Interviewer: An asparagine in a short loop between two helical stretches marks this site on a DUF370 domain-containing protein from Bacteria candidate phyla. The binder is an antibody Fv.

The target is: MKTLHIGQGVFFGEHEVIGIFSSISLNSDFLEKMKEERKIRNESEKQKSLALIDKKGKVLLYFSRINAGSLIKRITE

The starting design is: VH: EVQLLESGGGLVQPGGSLRLSCAASGFTLSSYNMNWVRQAPGKGLEWVSSIYERNGNTYYADSLKGRFTISRDNSKNTLYLQMNSLRAEDTAVYYCARSELGAFDIWGQGTLVTVSS VL: QSVLTQPPSASGTPGQRVTISCTGTSSHDGVWLFASWYQQLPGTAPKLLIYGRGLRASGVPNRFSGSKSGTSASLAISGLRSEDFADYYCGTRDYIKNRYVFGGGTRLEIK

This is the structural model for those sequences.
């Protein structure tokens, strides 16, 4: 089973990853809603990408210092 | 009640120009990535262009060869598509679409552009 | 340039399950990671059904489901109903080129 390492010792199973986005590709209203609902994890000013994760039915948004293109390559083959 | 309403379609001669408008209501257009998608009569969907809200960057399908320009006026909550050097193959219904999480979650009802001599 | 291939038609009977496929043609030229699915009822604009790795858009019944394996994505409709007669499109975002592409569409007929 493939796992995705998003940096800082954080990994997810391939099946847990719902989406990978650069910070510029996510709408500001969506990010604000996730922050208000306390669904953001691994917050950092150094983020290059965000991973949308399904943990047992709970949807979370994880910050990553790894750019989205690199994360996507890790999961696509 | 989130809505997108396109206007500005019509009949135009080959080589002509047309500007489409898309009025957004129920949400702030400048807070969302916005798109144009077209559909020729009896055919499938074709992505045309996108504008990203955070940096204002624009992207276009290769088939357009630089003839179209996407833009927005945030004070009017309106998206535009300037279409120049129109060709018969540009005949289509043009949809304005909002994107979120890599998908088009809100669509207008479309405006028909017909390019015919 | 990435191309998404769908069968031009599919059919099923009421109450049955139907699956519509969407297959990418190249993993080397772009990033084919996730598929979105759209329903277009006759004479109407498209409507988002599925995004990501199978998330349903707001208001979409759970009899619609999506999956992806390798370069192929599938839309499944269980408990097929006459109102499911529509064209169905898959789509994906190429994050590297910041472009979108749609499949050619599948017309689903209910017999």
């Amino acid at each position: 089973m493939k796992t995705l390492h998003i940096g800082q010792g954080v990994f997810f199973g391939e099946h847990e990853v719902i989406g990978i986005f650069s910070s510029i590709s996510l709408n500001s209203d969506f990010l604000e809603k996730m922050k208000e609902e306390r669904k953001i994890r691994n917050e950092s000013e150094k983020q290059k990408s965000l991973a949308l994760i399904d943990k047992k039915g709970k949807v979370l948004l994880y910050f990553s210092r790894i750019n989205a293109g690199s994360l996507i390559k890790r999961i696509t083959e | 009640e989130v809505q997108l309403l396109e206007s500005g379609g019509g009949l135009v001669q080959p080589g002509g120009s047309l500007r489409l408008s898309c009025a957004a209501s129920g949400f702030t257009l400048s807070s969302y990535n916005m798109n144009w998608v077209r559909q020729a009569p009896g055919k499938g969907l074709e992505w045309v262009s996108s504008i990203y809200e955070r940096n204002g960057n624009t992207y276009y399908a290769d088939s357009l060869k630089g003839r179209f320009t996407i833009s927005r006026d945030n004070s009017k909550n309106t998206l535009y598509l300037q279409m120049n050097s129109l060709r018969a193959e540009d005949t289509a219904v043009y949809y304005c679409a909002r994107s979120e999480l890599g998908a088009f979650d809100i669509w207008g009802q479309g405006t028909l552009v017909t390019v015919s001599s | 340039q990435s191309v998404l291939t769908q069968p031009p038609s599919a059919s099923g009977t009421p109450g049955q399950r139907v699956t519509i496929s969407c297959t990418g043609t190249s993993s080397h030229d772009g990033v084919w990671l996730f598929a979105s699915w759209y329903q277009q009822l006759p004479g109407t604009a498209p409507k988002l059904l599925i995004y990501g790795r199978g998330l349903r858009a707001s208001g979409v019944p759970n009899r619609f489901s999506g999956s992806k394996s390798g370069t192929s994505a599938s839309l499944a409709i269980s408990g097929l109903r006459s109102e499911d007669f529509a064209d169905y499109y898959c789509g994906t975002r190429d994050y590297i080129k910041n472009r979108y592409v749609f499949g050619g569409g599948t017309r689903l007929e209910i017999k």

How do they meet?

Designer: VH covers that asparagine, target Asn27, and its neighbours, while VL lies against hydrophobic residues including target Ile18, Ile20 and Ile72. All structures and binding outcomes here are predictions, not measurements. Numbering is sequential along each chain and follows no antibody scheme.

Interviewer: Where does VL Leu33Phe land relative to the starting design?

Designer: On par, by prediction, so the start remains the current lead. In CDR-L1, the leucine rests against target Ile20 and Ile72, whereas the ring reaches target Val17, Ile75 and Thr76. VL Arg53 also gains a salt bridge to target Glu14. One set of hydrophobic contacts seems to replace another of similar worth.

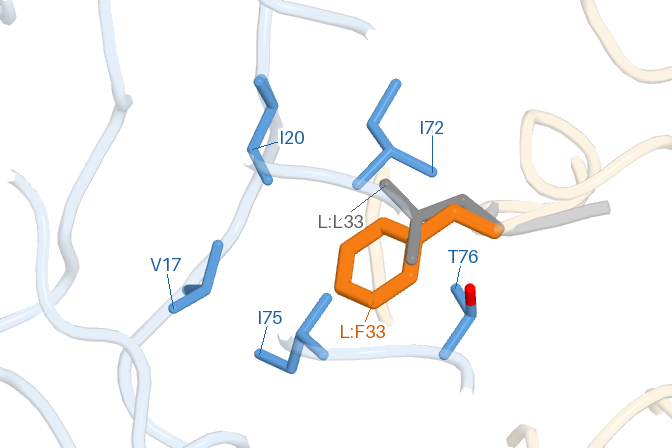
VL Leu33Phe is shown with the old side chain gray, the new one orange, and target Val17, Ile20, Ile72, Ile75 and Thr76 blue. The close-ups each come from a single predicted structure, whose polar contacts are dashed; the description keeps to bonds found in a majority of the models.

Interviewer: Is binding stronger or weaker with VL Arg53Leu?

Designer: Weaker, in the prediction. This CDR-L2 arginine lies against target Val17, and with leucine the antibody cannot be placed reliably. A hydrophobic side chain alone apparently falls short, perhaps because this edge of the site suits a long hydrogen-bond donor.

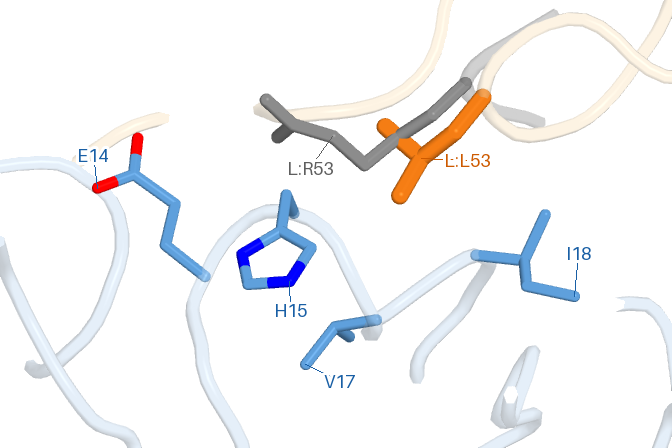
VL Arg53Leu is overlaid on the earlier pose beside target Glu14, His15, Val17 and Ile18.

Interviewer: VH Tyr52Phe would impair recognition of the target. True?

Designer: Not true; predicted recognition holds steady, and the lead is unchanged. Either ring in CDR-H2 sits against target Ser25, suggesting that the hydroxyl is dispensable. VL Arg53 picks up a hydrogen bond to the backbone of target His15, without evident benefit.

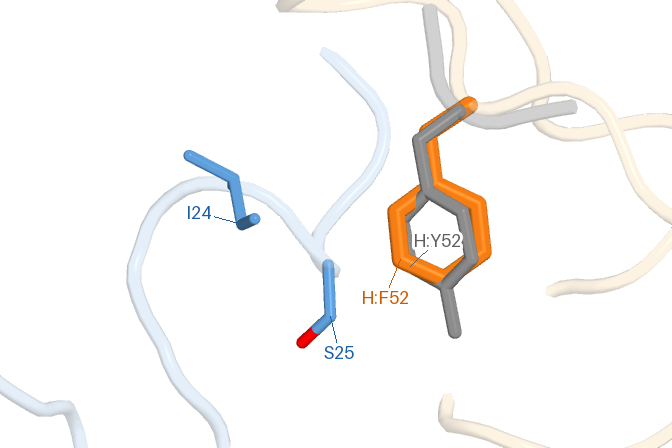
VH Tyr52Phe appears beside target Ile24 and Ser25.

Interviewer: Say we put in VH Tyr32Glu. Gain, loss or no real change?

Designer: No real change in computed binding, so it isn't kept. The CDR-H1 tyrosine touches target Asn27 and Asp29, while glutamate finds no lasting partner. The antibody also sits differently, so the tie says little about the tyrosine's value in the original pose.

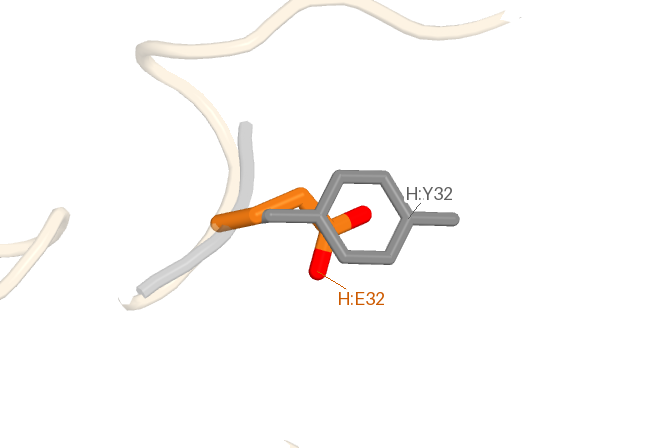
VH Tyr32Glu is shown with the earlier binder overlaid on the candidate's pose.

Interviewer: Does VL Val31Ser damage binding?

Designer: It doesn't; predicted binding improves, and this candidate becomes the current lead. The CDR-L1 valine contacts target Ile72 and Thr76, but serine holds no consistent contact, and VL Leu33 lets go of target Ile20. These losses don't explain the improvement.

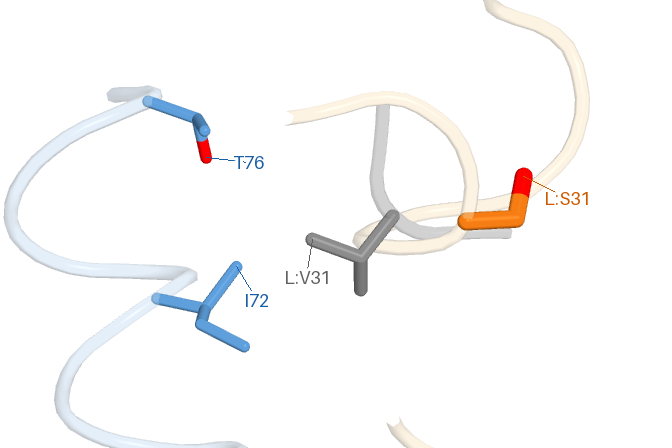
VL Val31Ser appears with target Ile72 and Thr76.

Interviewer: Where does VL Phe34Met fall against that lead?

Designer: About level in the predictions, so phenylalanine stays. Its ring in CDR-L1 covers target Ile18 and Gly19, and methionine shifts along the same strand to Gly19 and Phe21. VL Leu33 regains target Ile20 but loses Thr76. This strand seems to accept either hydrophobic shape.

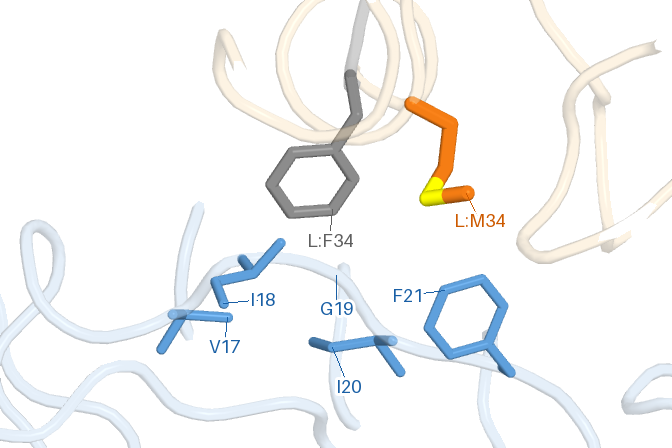
VL Phe34Met is drawn with target Val17 through Phe21.

Interviewer: Pick the word for VH Glu53Tyr: stronger or weaker?

Designer: Much weaker, as modelled. The CDR-H2 glutamate hydrogen-bonds to both the backbone and the side chain of target Ser28, and the tyrosine candidate has no dependable pose. A carboxylate can accept bonds from an amide and a hydroxyl together, which a bulky phenol probably cannot reproduce here.

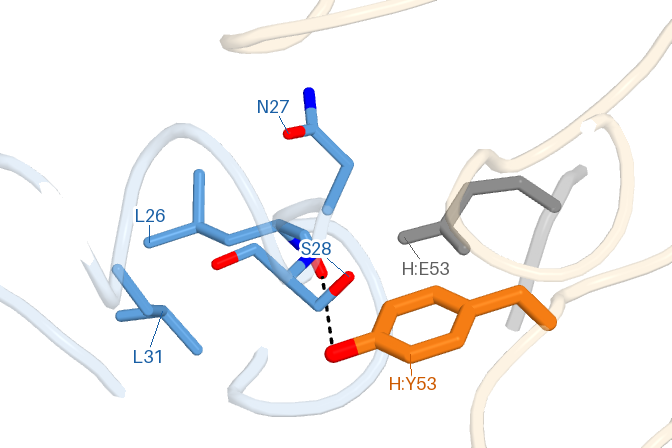
VH Glu53Tyr appears with target Leu26, Asn27, Ser28 and Leu31.

Interviewer: Suppose I claim VH Gly102Asp impairs recognition. Is that true?

Designer: No; recognition is predicted to improve, and the mutation joins the lead. The CDR-H3 glycine only grazes target Phe21, whereas aspartate hydrogen-bonds to target Ser25. Nearby, VH Asn33 bonds to the backbone of target Ile24, VH Tyr52 meets that same residue, and VH Glu53 settles against target Ser28.

Some packing disappears: VH Arg54 with target Ile24, VH Leu101 with target Leu52, and VL Leu33 with target Thr76. Giving the serine's hydroxyl a partner plausibly outweighs that.

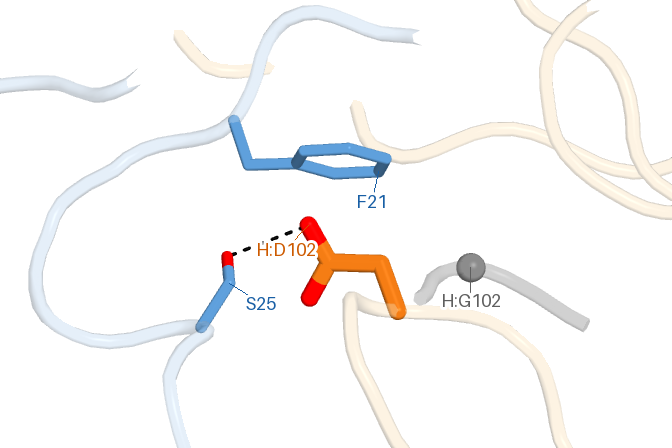
VH Gly102Asp is shown with target Phe21 and Ser25.

Interviewer: If we introduce VH Arg54Asp, is it a gain, a loss or neither?

Designer: A large predicted loss. The CDR-H2 arginine donates a hydrogen bond to the backbone of target Ser23, and with aspartate no trustworthy arrangement emerges. The missing bond could matter, or the trouble could be a new negative charge beside VH Glu53.

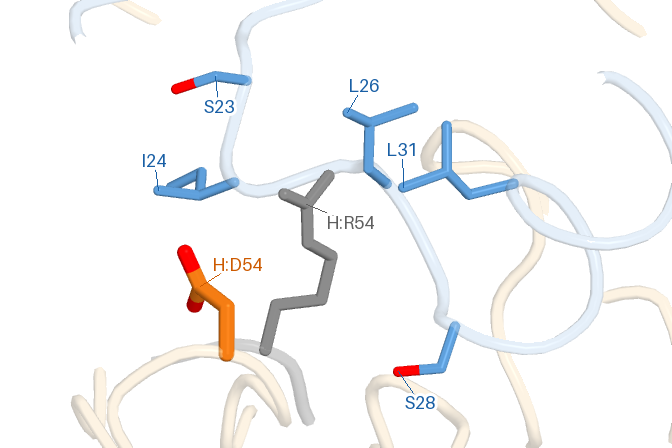
VH Arg54Asp appears with target Ser23, Ile24, Leu26, Ser28 and Leu31.

Interviewer: Assess whether VH Ser99Lys damages binding.

Designer: It does; modelled binding suffers badly. This CDR-H3 position keeps its backbone hydrogen bond to target Asn27. However, VH Leu101 loses its backbone bond with target Ser25 and its contact with Leu26, and VH Glu53 no longer nestles against target Ser28. A long, charged side chain may disturb how the loop sits.

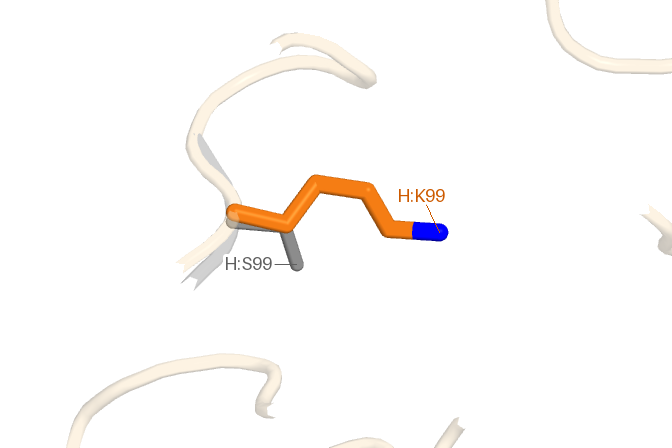
VH Ser99Lys is shown in close-up.

Interviewer: Where does VH Arg54Val stand relative to the current lead?

Designer: On par in predicted binding, so arginine remains. Valine gives up the bond to target Ser23 and has no stable contact of its own, while VL Trp32 reaches target Lys2 and VL Arg53 meets target His15. That bond therefore looks expendable, which points to aspartate itself, possibly its charge, as the earlier problem.

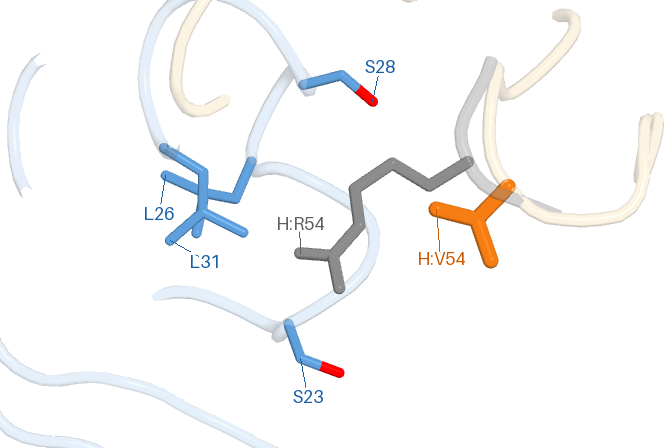
VH Arg54Val is drawn with target Ser23, Leu26, Ser28 and Leu31.

Interviewer: Stronger or weaker with VH Glu100His?

Designer: Stronger, by prediction, making this the current lead. The CDR-H3 glutamate hydrogen-bonds to target Asn27 and touches both it and Phe30; histidine keeps only the Phe30 contact. VH Tyr32 gains a hydrogen bond to target Asp29, and VL Arg53 gains one to the backbone of target Val17.

In exchange, VH Leu101 loses its backbone bond with target Ser25, and packing lapses between VH Glu53 and target Ser28 and between VL Trp32 and target Glu14. A ring may suit the aromatic neighbour better, and removing negative charge near target Asp29 may also help.

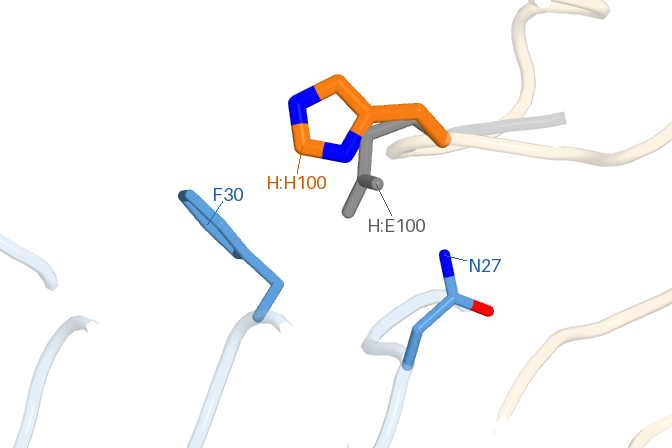
VH Glu100His appears beside target Asn27 and Phe30.

Interviewer: True or false: VH Ser31Thr impairs recognition.

Designer: False; computed recognition improves, and threonine is carried forward. Both residues in CDR-H1 make a backbone-to-backbone hydrogen bond with target Ser28, but threonine drops serine's bond and packing with target Asp29. Its branched side chain might steady the loop, though the contacts don't account for the gain.

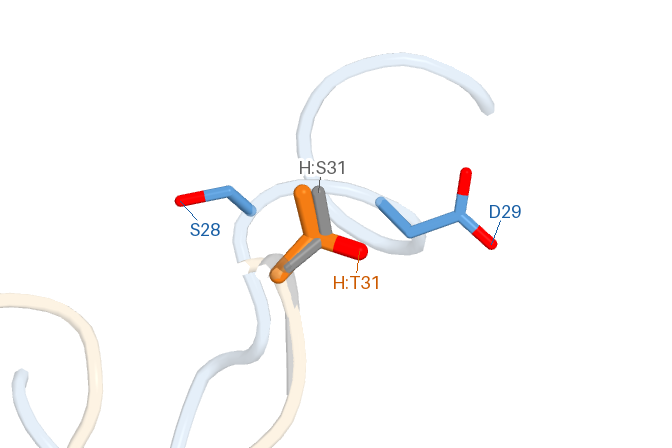
VH Ser31Thr is shown with target Ser28 and Asp29.

Interviewer: Say we build in VH Arg54Lys. Gain, loss or little change?

Designer: A predicted loss. In this lead, arginine only brushes target Ser23, Leu26, Ser28 and Leu31. Lysine skims the same residues except Ser28, and VH Asp102 gains contact with target Phe21. These small shifts leave the cause unclear. With valine tolerated in an earlier lead, charge alone cannot explain this position.

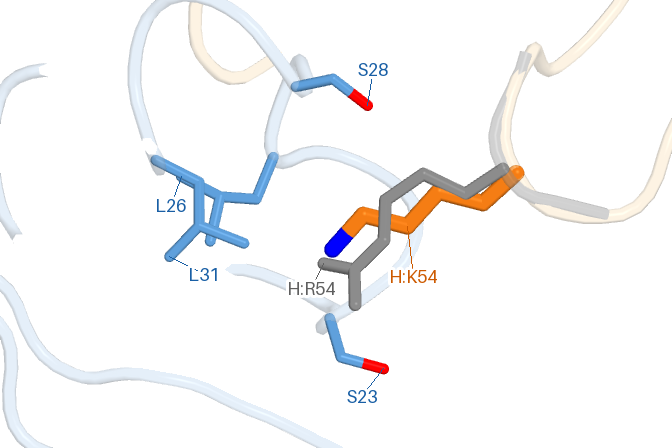
VH Arg54Lys appears with target Ser23, Leu26, Ser28 and Leu31.

Interviewer: Does the reversion VH Asp102Gly harm binding?

Designer: It does; expected binding declines, so aspartate stays. Glycine loses the hydrogen bond to target Ser25, VL Arg93 loses its own bond to that serine, and VL Leu33 parts from target Ile75. This supports the idea that aspartate organizes a polar network involving both antibody chains.

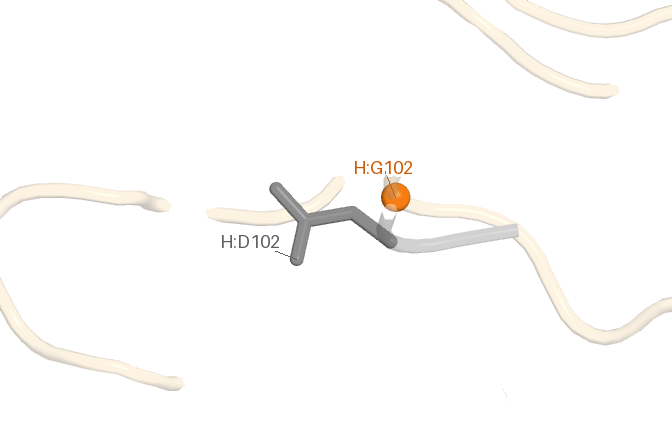
VH Asp102Gly is shown with the earlier binder overlaid on the candidate's pose.

Interviewer: Does VH His100Leu land above, below or level with the lead?

Designer: Below it, in the predictions. Histidine rests against target Phe30, which leucine hardly reaches. VH Leu101 gains contact with that ring and VH Asp102 with target Phe21, but VH Asn33 and VH Ser99 lose their backbone bonds to target Asn27, and VL Leu33 leaves target Ile75. Histidine's flat, polar ring may hold the neighbouring loops in place better than leucine does.

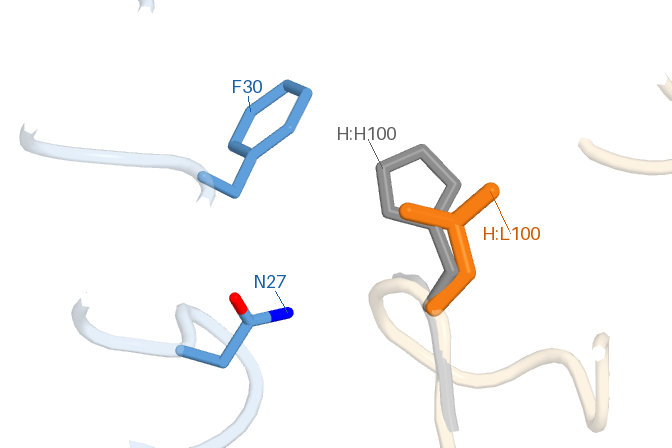
VH His100Leu is drawn beside target Asn27 and Phe30.

Interviewer: Which word fits binding with VH Ser99Arg, stronger or weaker?

Designer: Far weaker, as computed. The backbone bond to target Asn27 disappears, arginine finds no persistent contact, and the antibody takes a different pose. Together with the lysine result, this suggests that the position cannot accommodate a long, positive side chain.

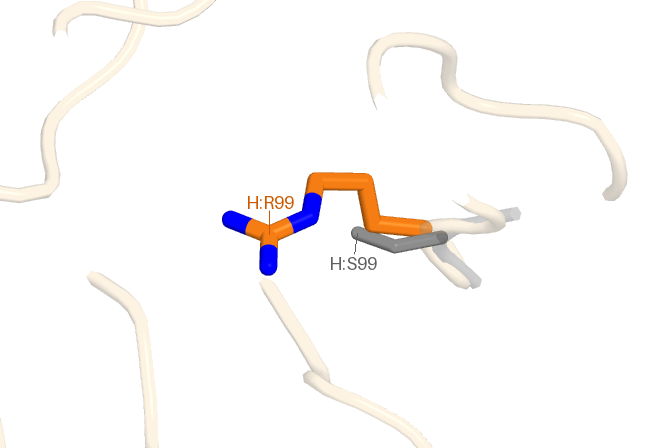
VH Ser99Arg is shown with the earlier binder overlaid on the candidate's pose.

Interviewer: Which design comes out best overall?

Designer: The one combining VH Ser31Thr/Glu100His/Gly102Asp with VL Val31Ser. Its predicted binding is far better than the starting design's, and its interface is modelled with confidence.

Its sequence is: VH: EVQLLESGGGLVQPGGSLRLSCAASGFTLSTYNMNWVRQAPGKGLEWVSSIYERNGNTYYADSLKGRFTISRDNSKNTLYLQMNSLRAEDTAVYYCARSHLDAFDIWGQGTLVTVSS VL: QSVLTQPPSASGTPGQRVTISCTGTSSHDGSWLFASWYQQLPGTAPKLLIYGRGLRASGVPNRFSGSKSGTSASLAISGLRSEDFADYYCGTRDYIKNRYVFGGGTRLEIK

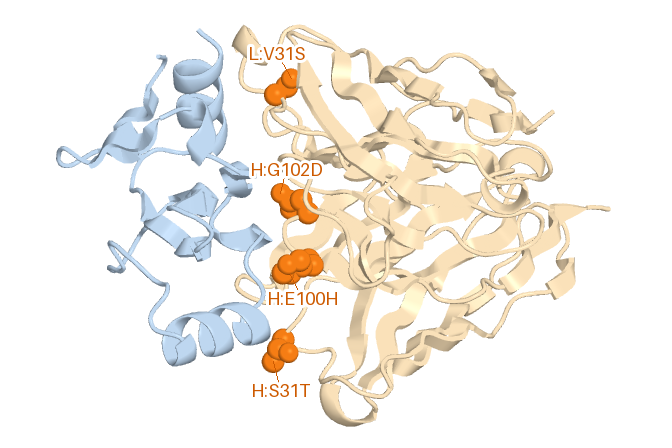
The final complex has the target in pale blue, the binder in pale orange, and side chains that differ from the start as orange spheres.

Interviewer: What does this target want from a binder?

Designer: The predictions favor well-placed hydrogen bonds around target Ser25 through Asp29. Carboxylates suit the two serines: VH Glu53 pairs with target Ser28, and VH Asp102 joins VL Arg93 at target Ser25. The backbones of VH Asn33 and VH Ser99 hold target Asn27, while a polar ring, VH His100, meets target Phe30. Threonine at VH 31 and serine at VL 31 are also favored, for less clear reasons.

Alongside, hydrophobic and aromatic side chains cover the nonpolar surface: VH Leu101 on target Phe21, VL Phe34 on target Ile18, and VL Leu33 and VL Tyr95 around target Ile72. VL 33, VL 34 and VH 52 each tolerate a hydrophobic substitute, while VL Arg53 supplies hydrogen bonds to the target's backbone at the edge.

The predictions most disfavor long, positive side chains at VH 99, tyrosine at VH 53 and aspartate at VH 54. They also argue against lysine at VH 54, glycine at VH 102, and leucine at VH 100 or VL 53, even with a hydrophobic target residue close by.